The target was the bacterial mRNA interferase RelE/StbE: MPFEILYHPDVKLYDLQNIDKKTREKIKNVIEKRLRVAPQHYGKPLRKTLKGYWKLRVGDYRVVFKISGDEIWILGIIHRKDVY

The starting nanobody, numbered sequentially along its chain, was: QVQLVESGGGLVQAGGSLRLSCAASGNIRSVNAMGWYRQTPGSQRELVATILGLKYFGAGNTNYVDSVKGRFTISGDNAKNTVYLQMSSLKPEDTAVYYCNLVADPSNTDGEYDYWGQGTQVTVSS

The predicted pose of the binder on its target:
């Protein structure tokens, strides 16, 4: 069964607001294409403090997500530069 | 670059409550993860609770170790860059030094940008 992709409101309000429309569409497209059908194949599980969360690489962006039943929550879309 | 200061520990009788605080200062990125660990002598630090991102604490994306579910609550205050651990129905086995942890790079698993506080002692008497 395909998963339902849900974006946390803070991702919409903060993470996406500084990303141009073309790049946002590319990121969303990769999320929908990969995570809807095979999140554990395309994602990498996080460790330690982030145990229970996953990441997906999309170019220079990292998508942090959580799998809950048939739902996938997109919790962060992080540019490499924003971490440092 | 980032400093974490824990407070709120102490001595409490079983069944009691304590609230731990962890104030973060310095250059804090917009997305990070924070958590509480605890440690008894001779053991490794045990993860207790996590919250994803100081700037995202309003909606709270949290996880707990099974032994504290329903008794402990992690929360945050973005305006103060502070994370709290509300501990209720405390048991003697909750006795430990509690440490605050900040993961400044949630996408990096190498631990290079992990920050730790000095710890606060929680002692639960029977």
């Amino acid at each position: 069964m395909p998963f339902e992709i849900l974006y946390h409101p803070d991702v919409k309000l903060y993470d996406l607001q500084n990303i141009d429309k073309k790049t946002r569409e590319k990121i969303k497209n990769v999320i929908e294409k990969r995570l809807r059908v095979a999140p554990q194949h395309y994602g990498k599980p996080l460790r330690k403090t982030l145990k229970g969360y996953w990441k997906l690489r999309v170019g220079d962006y990292r998508v942090v997500f959580k799998i809950s039943g048939d739902e996938i929550w997109i919790l962060g879309i992080i540019h490499r530069k924003d971490v440092y | 670059q980032v400093q974490l200061v824990e407070s709120g520990g102490g001595l409490v009788q079983a069944g009691g409550s304590l609230r731990l605080s962890c104030a973060a200062s310095g250059n804090i990125r917009s997305v990070n993860a924070m958590g509480w660990y605890r440690q008894t002598p001779g053991s490794q630090r045990e993860l207790v609770a996590t919250i994803l991102g100081l700037k995202y604490f309003g909606a709270g994306n949290t996880n707990y170790v099974d032994s504290v579910k329903g008794r402990f609550t992690i929360s945050g205050d973005n305006a103060k860059n502070t994370v709290y651990l509300q501990m209720s129905s405390l048991k003697p086995e909750d006795t430990a030094v509690y440490y605050c942890n900040l993961v400044a790079d949630p996408s990096n698993t190498d631990g290079e940008y992990d920050y730790w506080g000095q710890g606060t002692q929680v002692t639960v008497s029977s």

All structures and binding changes described here were computed, and none was measured.

The first mutant was Y56Q/D105E. In the starting binder, Tyr56 of CDR2 lay against the target's helical residues Asp10 and Tyr14, and Asp105 of CDR3 against target Val83. The mutant underperformed the start in silico. It could not be placed reliably on the target, and neither mutation could be blamed alone.

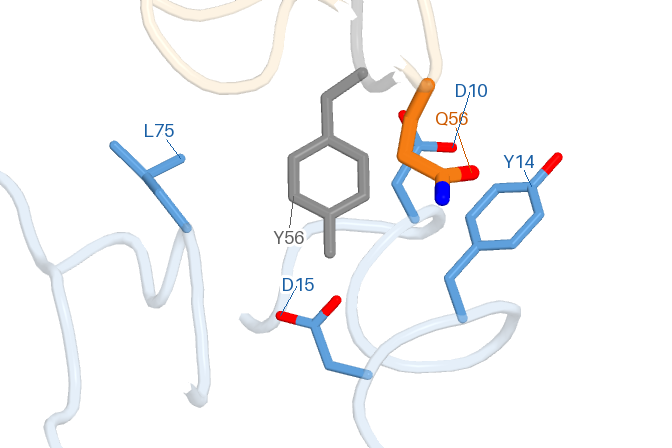
Y56Q is overlaid on the earlier pose near target Asp10 and Tyr14, with the old side chain gray, the new one orange and target residues blue. Dashes in these pictures mark polar contacts in a single prediction; the description keeps to bonds found in a majority of the models.

Y56L replaced only the ring that rested on target Asp10 and Tyr14. This mutant performed about equally in silico, so the start remained the incumbent. Leu56 touched target His8, Asp10 and Leu75, while binder Thr109 lost its backbone hydrogen bond to target Arg47. The new packing may have roughly offset what was lost.

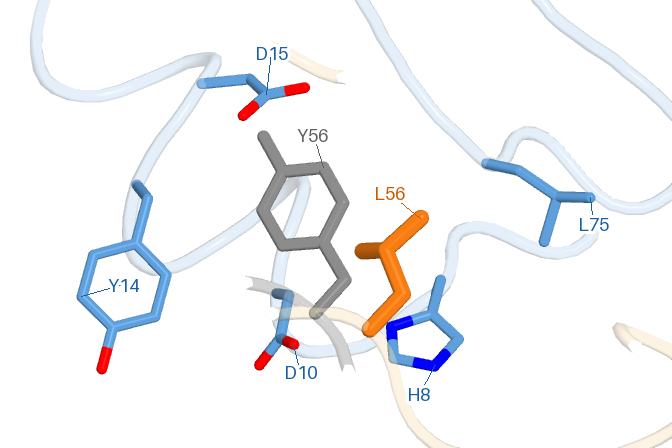
Y56L is shown with target His8, Asp10, Tyr14 and Leu75.

T50Q lengthened a CDR2 residue that sat against target Thr49. It underperformed the incumbent in silico and yielded no dependable pose. Glutamine may have been too long for a space that suited the compact threonine.

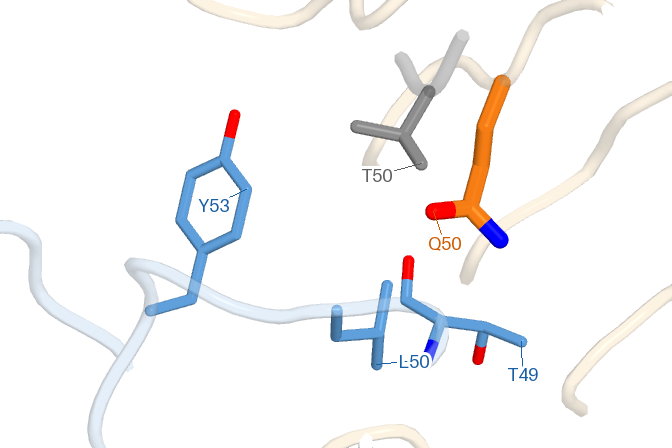
T50Q appears beside target Thr49, Leu50 and Tyr53.

V31L/Y56R changed Val31 of CDR1, which touched target Ile78, and the tyrosine against target Asp10 and Tyr14. The pair outperformed the start in silico and became the incumbent. Leu31 still met Ile78, while Arg56 lay against Asp10 and formed a salt bridge with target Asp15. A positive charge plausibly suited this acidic patch enough to outweigh losses elsewhere, including binder Asn63's hydrogen bond to target Lys66, although Leu31 may also have contributed.

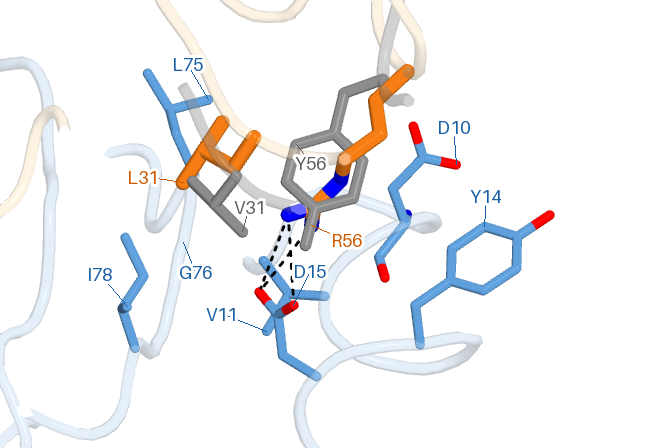
V31L/Y56R is shown with target Asp10, Tyr14, Asp15 and Ile78.

L52R put a charge in place of a CDR2 leucine nestled against target Tyr53 and Leu75. In silico it underperformed by a wide margin. No reliable pose emerged, but a long, charged side chain probably fitted this hydrophobic surface poorly.

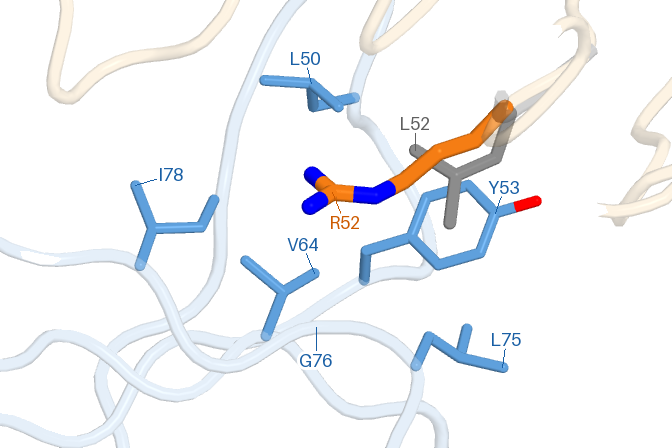
L52R is overlaid on the earlier pose near target Tyr53 and Leu75.

L52E/F57T gave the same leucine's position the opposite charge and replaced binder Phe57, which contacted target His8 and Leu75. This mutant also greatly underperformed in silico, with its placement uncertain. Both substitutions at position 52 were consistent with a need for hydrophobic packing, though losing the phenylalanine could have mattered too.

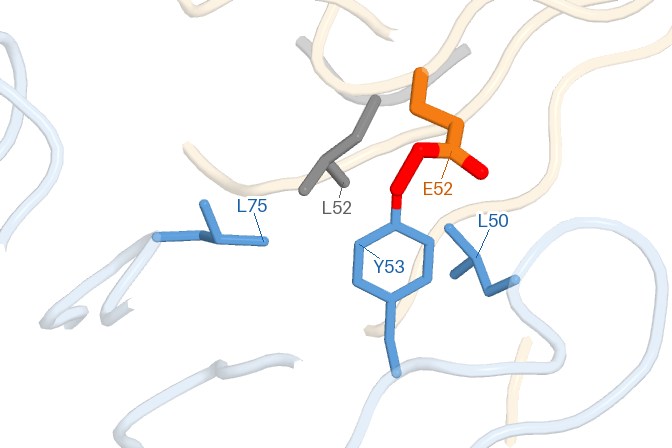
L52E appears with target Leu50, Tyr53 and Leu75.

R56N exchanged the arginine that touched target Asp10 and paired with Asp15 for a shorter, neutral residue. The incumbent outperformed this mutant in silico. Asn56 only grazed target Asp10 and Tyr14, and new hydrogen bonds from binder Arg29 and Ala59 did not compensate. This single mutation suggested that arginine's reach and charge were useful in their own right.

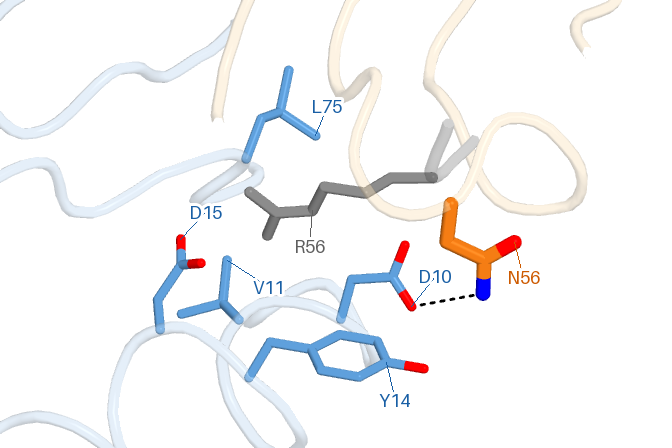
R56N is shown near target Asp10, Tyr14 and Asp15.

A33P altered a CDR1 alanine that rested on target Leu50. The result was severe underperformance in silico, without a trustworthy pose. Proline restricts the backbone and lacks an amide hydrogen, so it may have distorted this part of the binder.

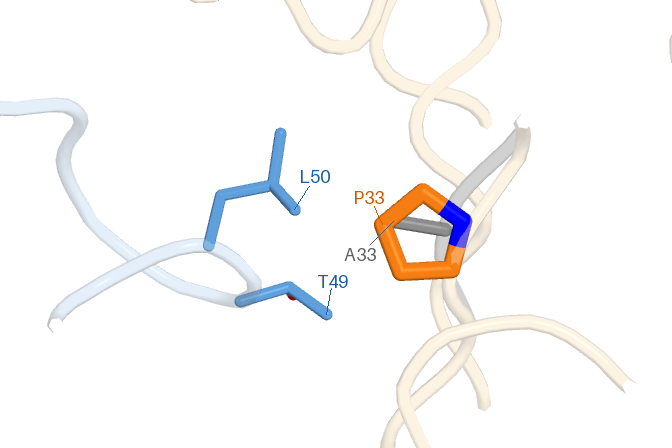
A33P appears beside target Thr49 and Leu50.

G35Y added an aromatic ring where Gly35 of CDR1 had just brushed target Thr49. It underperformed heavily in silico, and the complex could not be modelled with confidence. There was probably too little room for tyrosine, since a light contact need not imply an empty cavity.

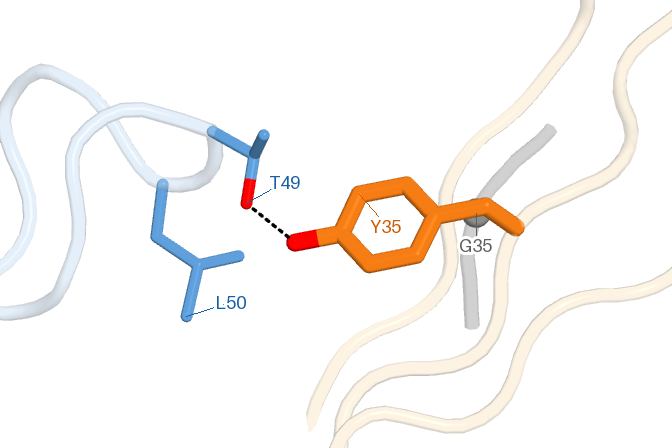
G35Y is shown with target Thr49 and Leu50.

D114E added a methylene group to a CDR3 aspartate that had no consistent target contact. It outperformed the incumbent in silico and was carried forward. Glu114 lay against target Lys48 and formed a salt bridge with it, probably thanks to the extra reach. The pose also shifted: binder Val103 gained contact with Lys48, and binder Leu31 moved from target Ile78 to Arg62. The benefit may therefore have extended beyond the new charge pair.

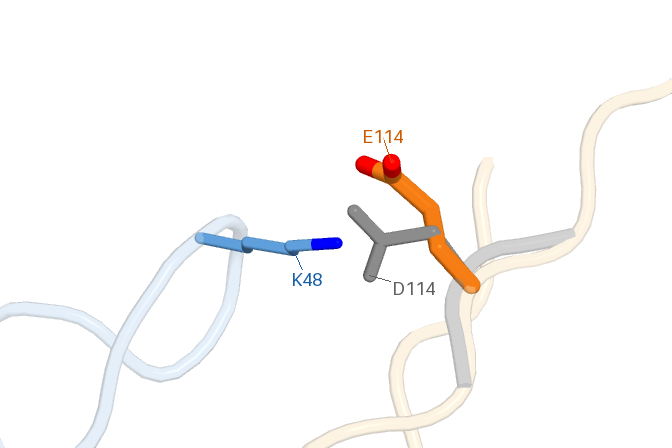
D114E is shown with target Lys48, the old binder overlaid on the new pose.

L31V/L54I shortened Leu31, by then against target Arg62 and Val64, and changed Leu54 of CDR2, which had no stable partner. The combination underperformed in silico. Val31 only skimmed target Ile78, Ile54 remained unengaged, and CDR3 lost hydrogen bonds to target Arg62 and Arg80. Reduced reach at position 31 was a plausible cause, but it was not isolated.

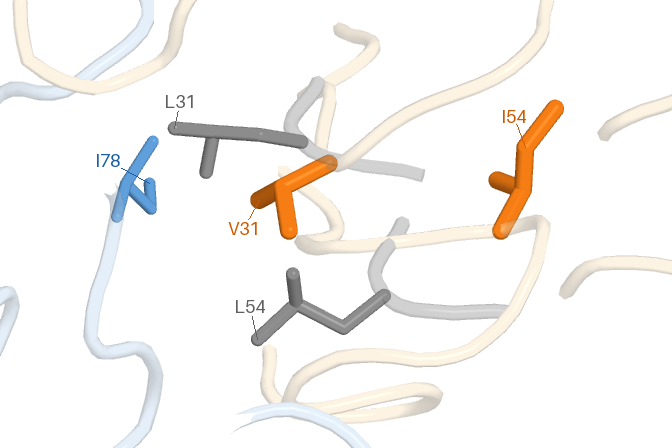
L31V/L54I is shown with target Ile78, the old binder overlaid on the new pose.

L54N/D110E changed Leu54 and CDR3's Asp110, neither of which held a steady contact with the target. In silico, the mutant underperformed the incumbent. The new residues found no partners either, and binder Leu31 lost its packing against target Arg62. The contacts offered no clear explanation.

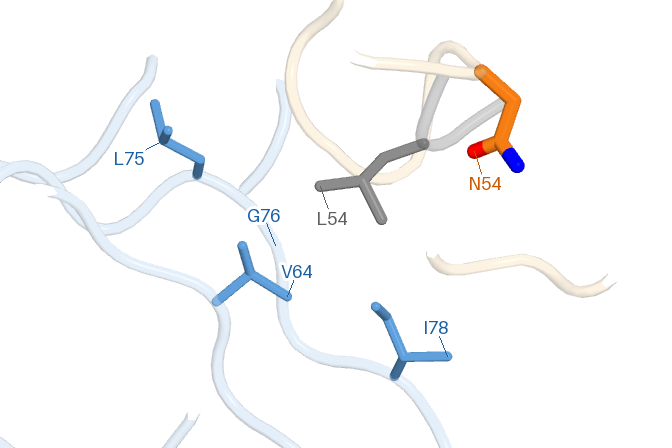
L54N appears near target Val64, Leu75 and Ile78.

P106G removed the ring of a CDR3 proline whose backbone hydrogen-bonded to target Arg62. This mutant far outperformed the incumbent in silico and replaced it. Gly106 itself made only glancing contact with target Lys55, and some packing was lost elsewhere. CDR1, however, gained hydrogen bonds: Ile28 to target Tyr84 through both backbones, Arg29 to the backbone of target Arg80, and Ser30 to target Asp82. A more flexible CDR3 may have let CDR1 settle against the target's C-terminal tail.

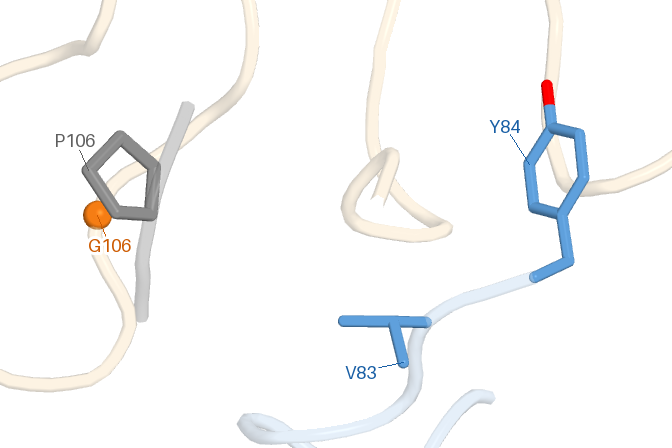
P106G is shown with target Val83 and Tyr84.

N32D turned a CDR1 amide that hydrogen-bonded to target Tyr84 into a carboxylate. It underperformed sharply in silico. Asp32 kept no steady contact, the pose shifted, and binder Ile28 and Arg29 lost their hydrogen bonds to the tail. Aspartate's side chain lacks asparagine's hydrogen-bond donor, and its charge may also have been unwelcome near the target's C terminus.

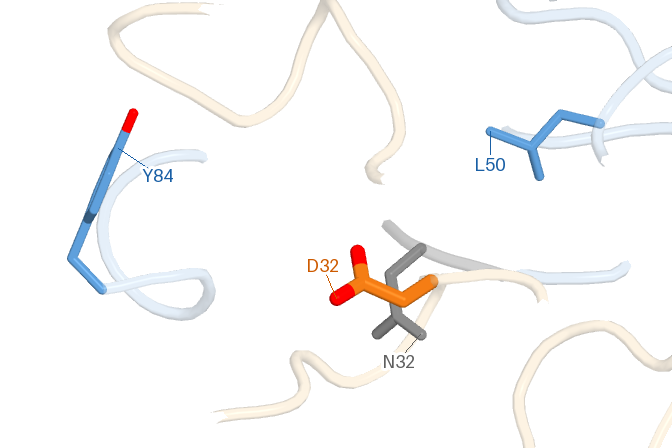
N32D appears with target Leu50 and Tyr84.

R29N/A33S changed the arginine bonded to the backbone of target Arg80 and the alanine against target Thr49 and Leu50. The incumbent outperformed it in silico. Asn29 hydrogen-bonded to target Arg62, and Ser33 kept its packing while adding hydrogen bonds to Thr49, but binder Tyr37 lost its own bond to that threonine. The new bonds may simply have displaced more favorable ones, with each mutation's share unknown.

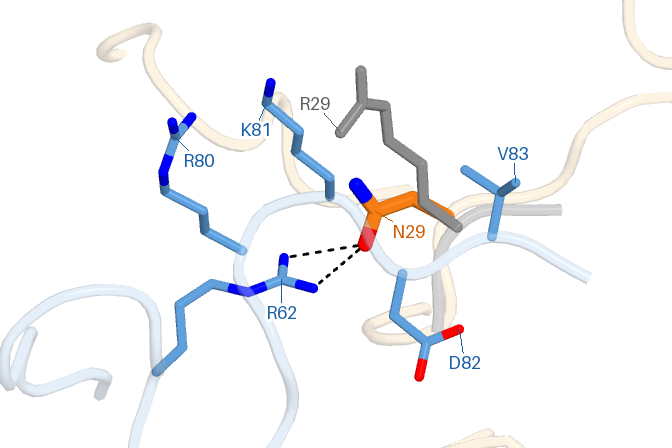
R29N is shown near target Arg62, Arg80 and Asp82.

D105W/E112Q removed two CDR3 charges: Asp105 formed a salt bridge with target Lys55, and Glu112 did so with target Arg47 and Lys48. The mutant underperformed greatly in silico. Trp105 still touched Lys55 but could not pair with it, Gln112 had no lasting contact, and binder Ile28 and Arg29 lost hydrogen bonds to the tail. Weaker charge complementarity with this basic surface was a likely cause, though tryptophan's bulk could have contributed.

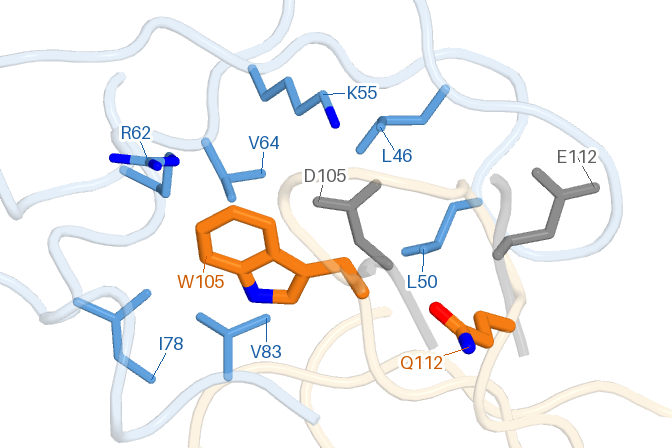
D105W/E112Q is shown with target Leu46, Lys55 and Arg62.

The best design overall carried V31L/Y56R/P106G/D114E. It far outperformed the start in silico and had a confidently predicted interface.

Its sequence was: QVQLVESGGGLVQAGGSLRLSCAASGNIRSLNAMGWYRQTPGSQRELVATILGLKRFGAGNTNYVDSVKGRFTISGDNAKNTVYLQMSSLKPEDTAVYYCNLVADGSNTDGEYEYWGQGTQVTVSS

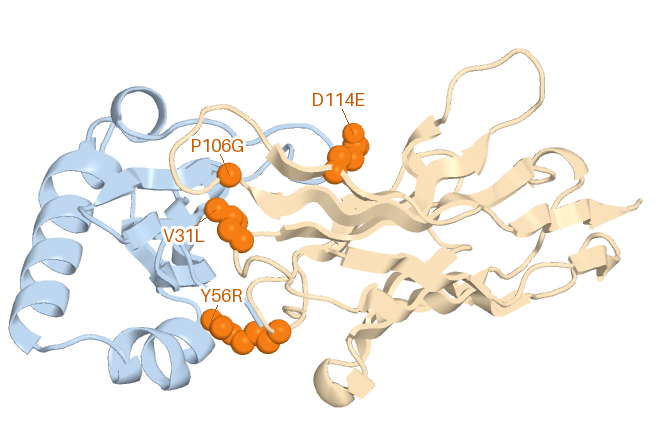
The final complex is shown with the target pale blue, the binder pale orange and the side chains that differ from the start as orange spheres.

The predictions favored a binder that matched the target's charged patches. Acidic residues at binder positions 105, 112 and 114 faced target Lys55, Arg47 and Lys48, with glutamate preferred to aspartate at 114, while the long, basic Arg56 reached target Asp10 and Asp15. They also favored hydrophobic packing, with binder Leu52 on target Tyr53 and Leu75, and binder Leu31 on target Leu46 and Val64. Glycine was preferred to proline at binder position 106, and came with hydrogen bonds from binder Ile28, Arg29, Ser30 and the neutral Asn32 to the target's tail.

Around target Thr49, the predictions favored keeping binder Ala33, Gly35 and Thr50 compact, alongside hydrogen bonds from binder Tyr37 and Asn101. They argued against proline at binder position 33, bulk at 35 or 50, charge at 52, aspartate at 32, and removing the acids at 105 and 112 together.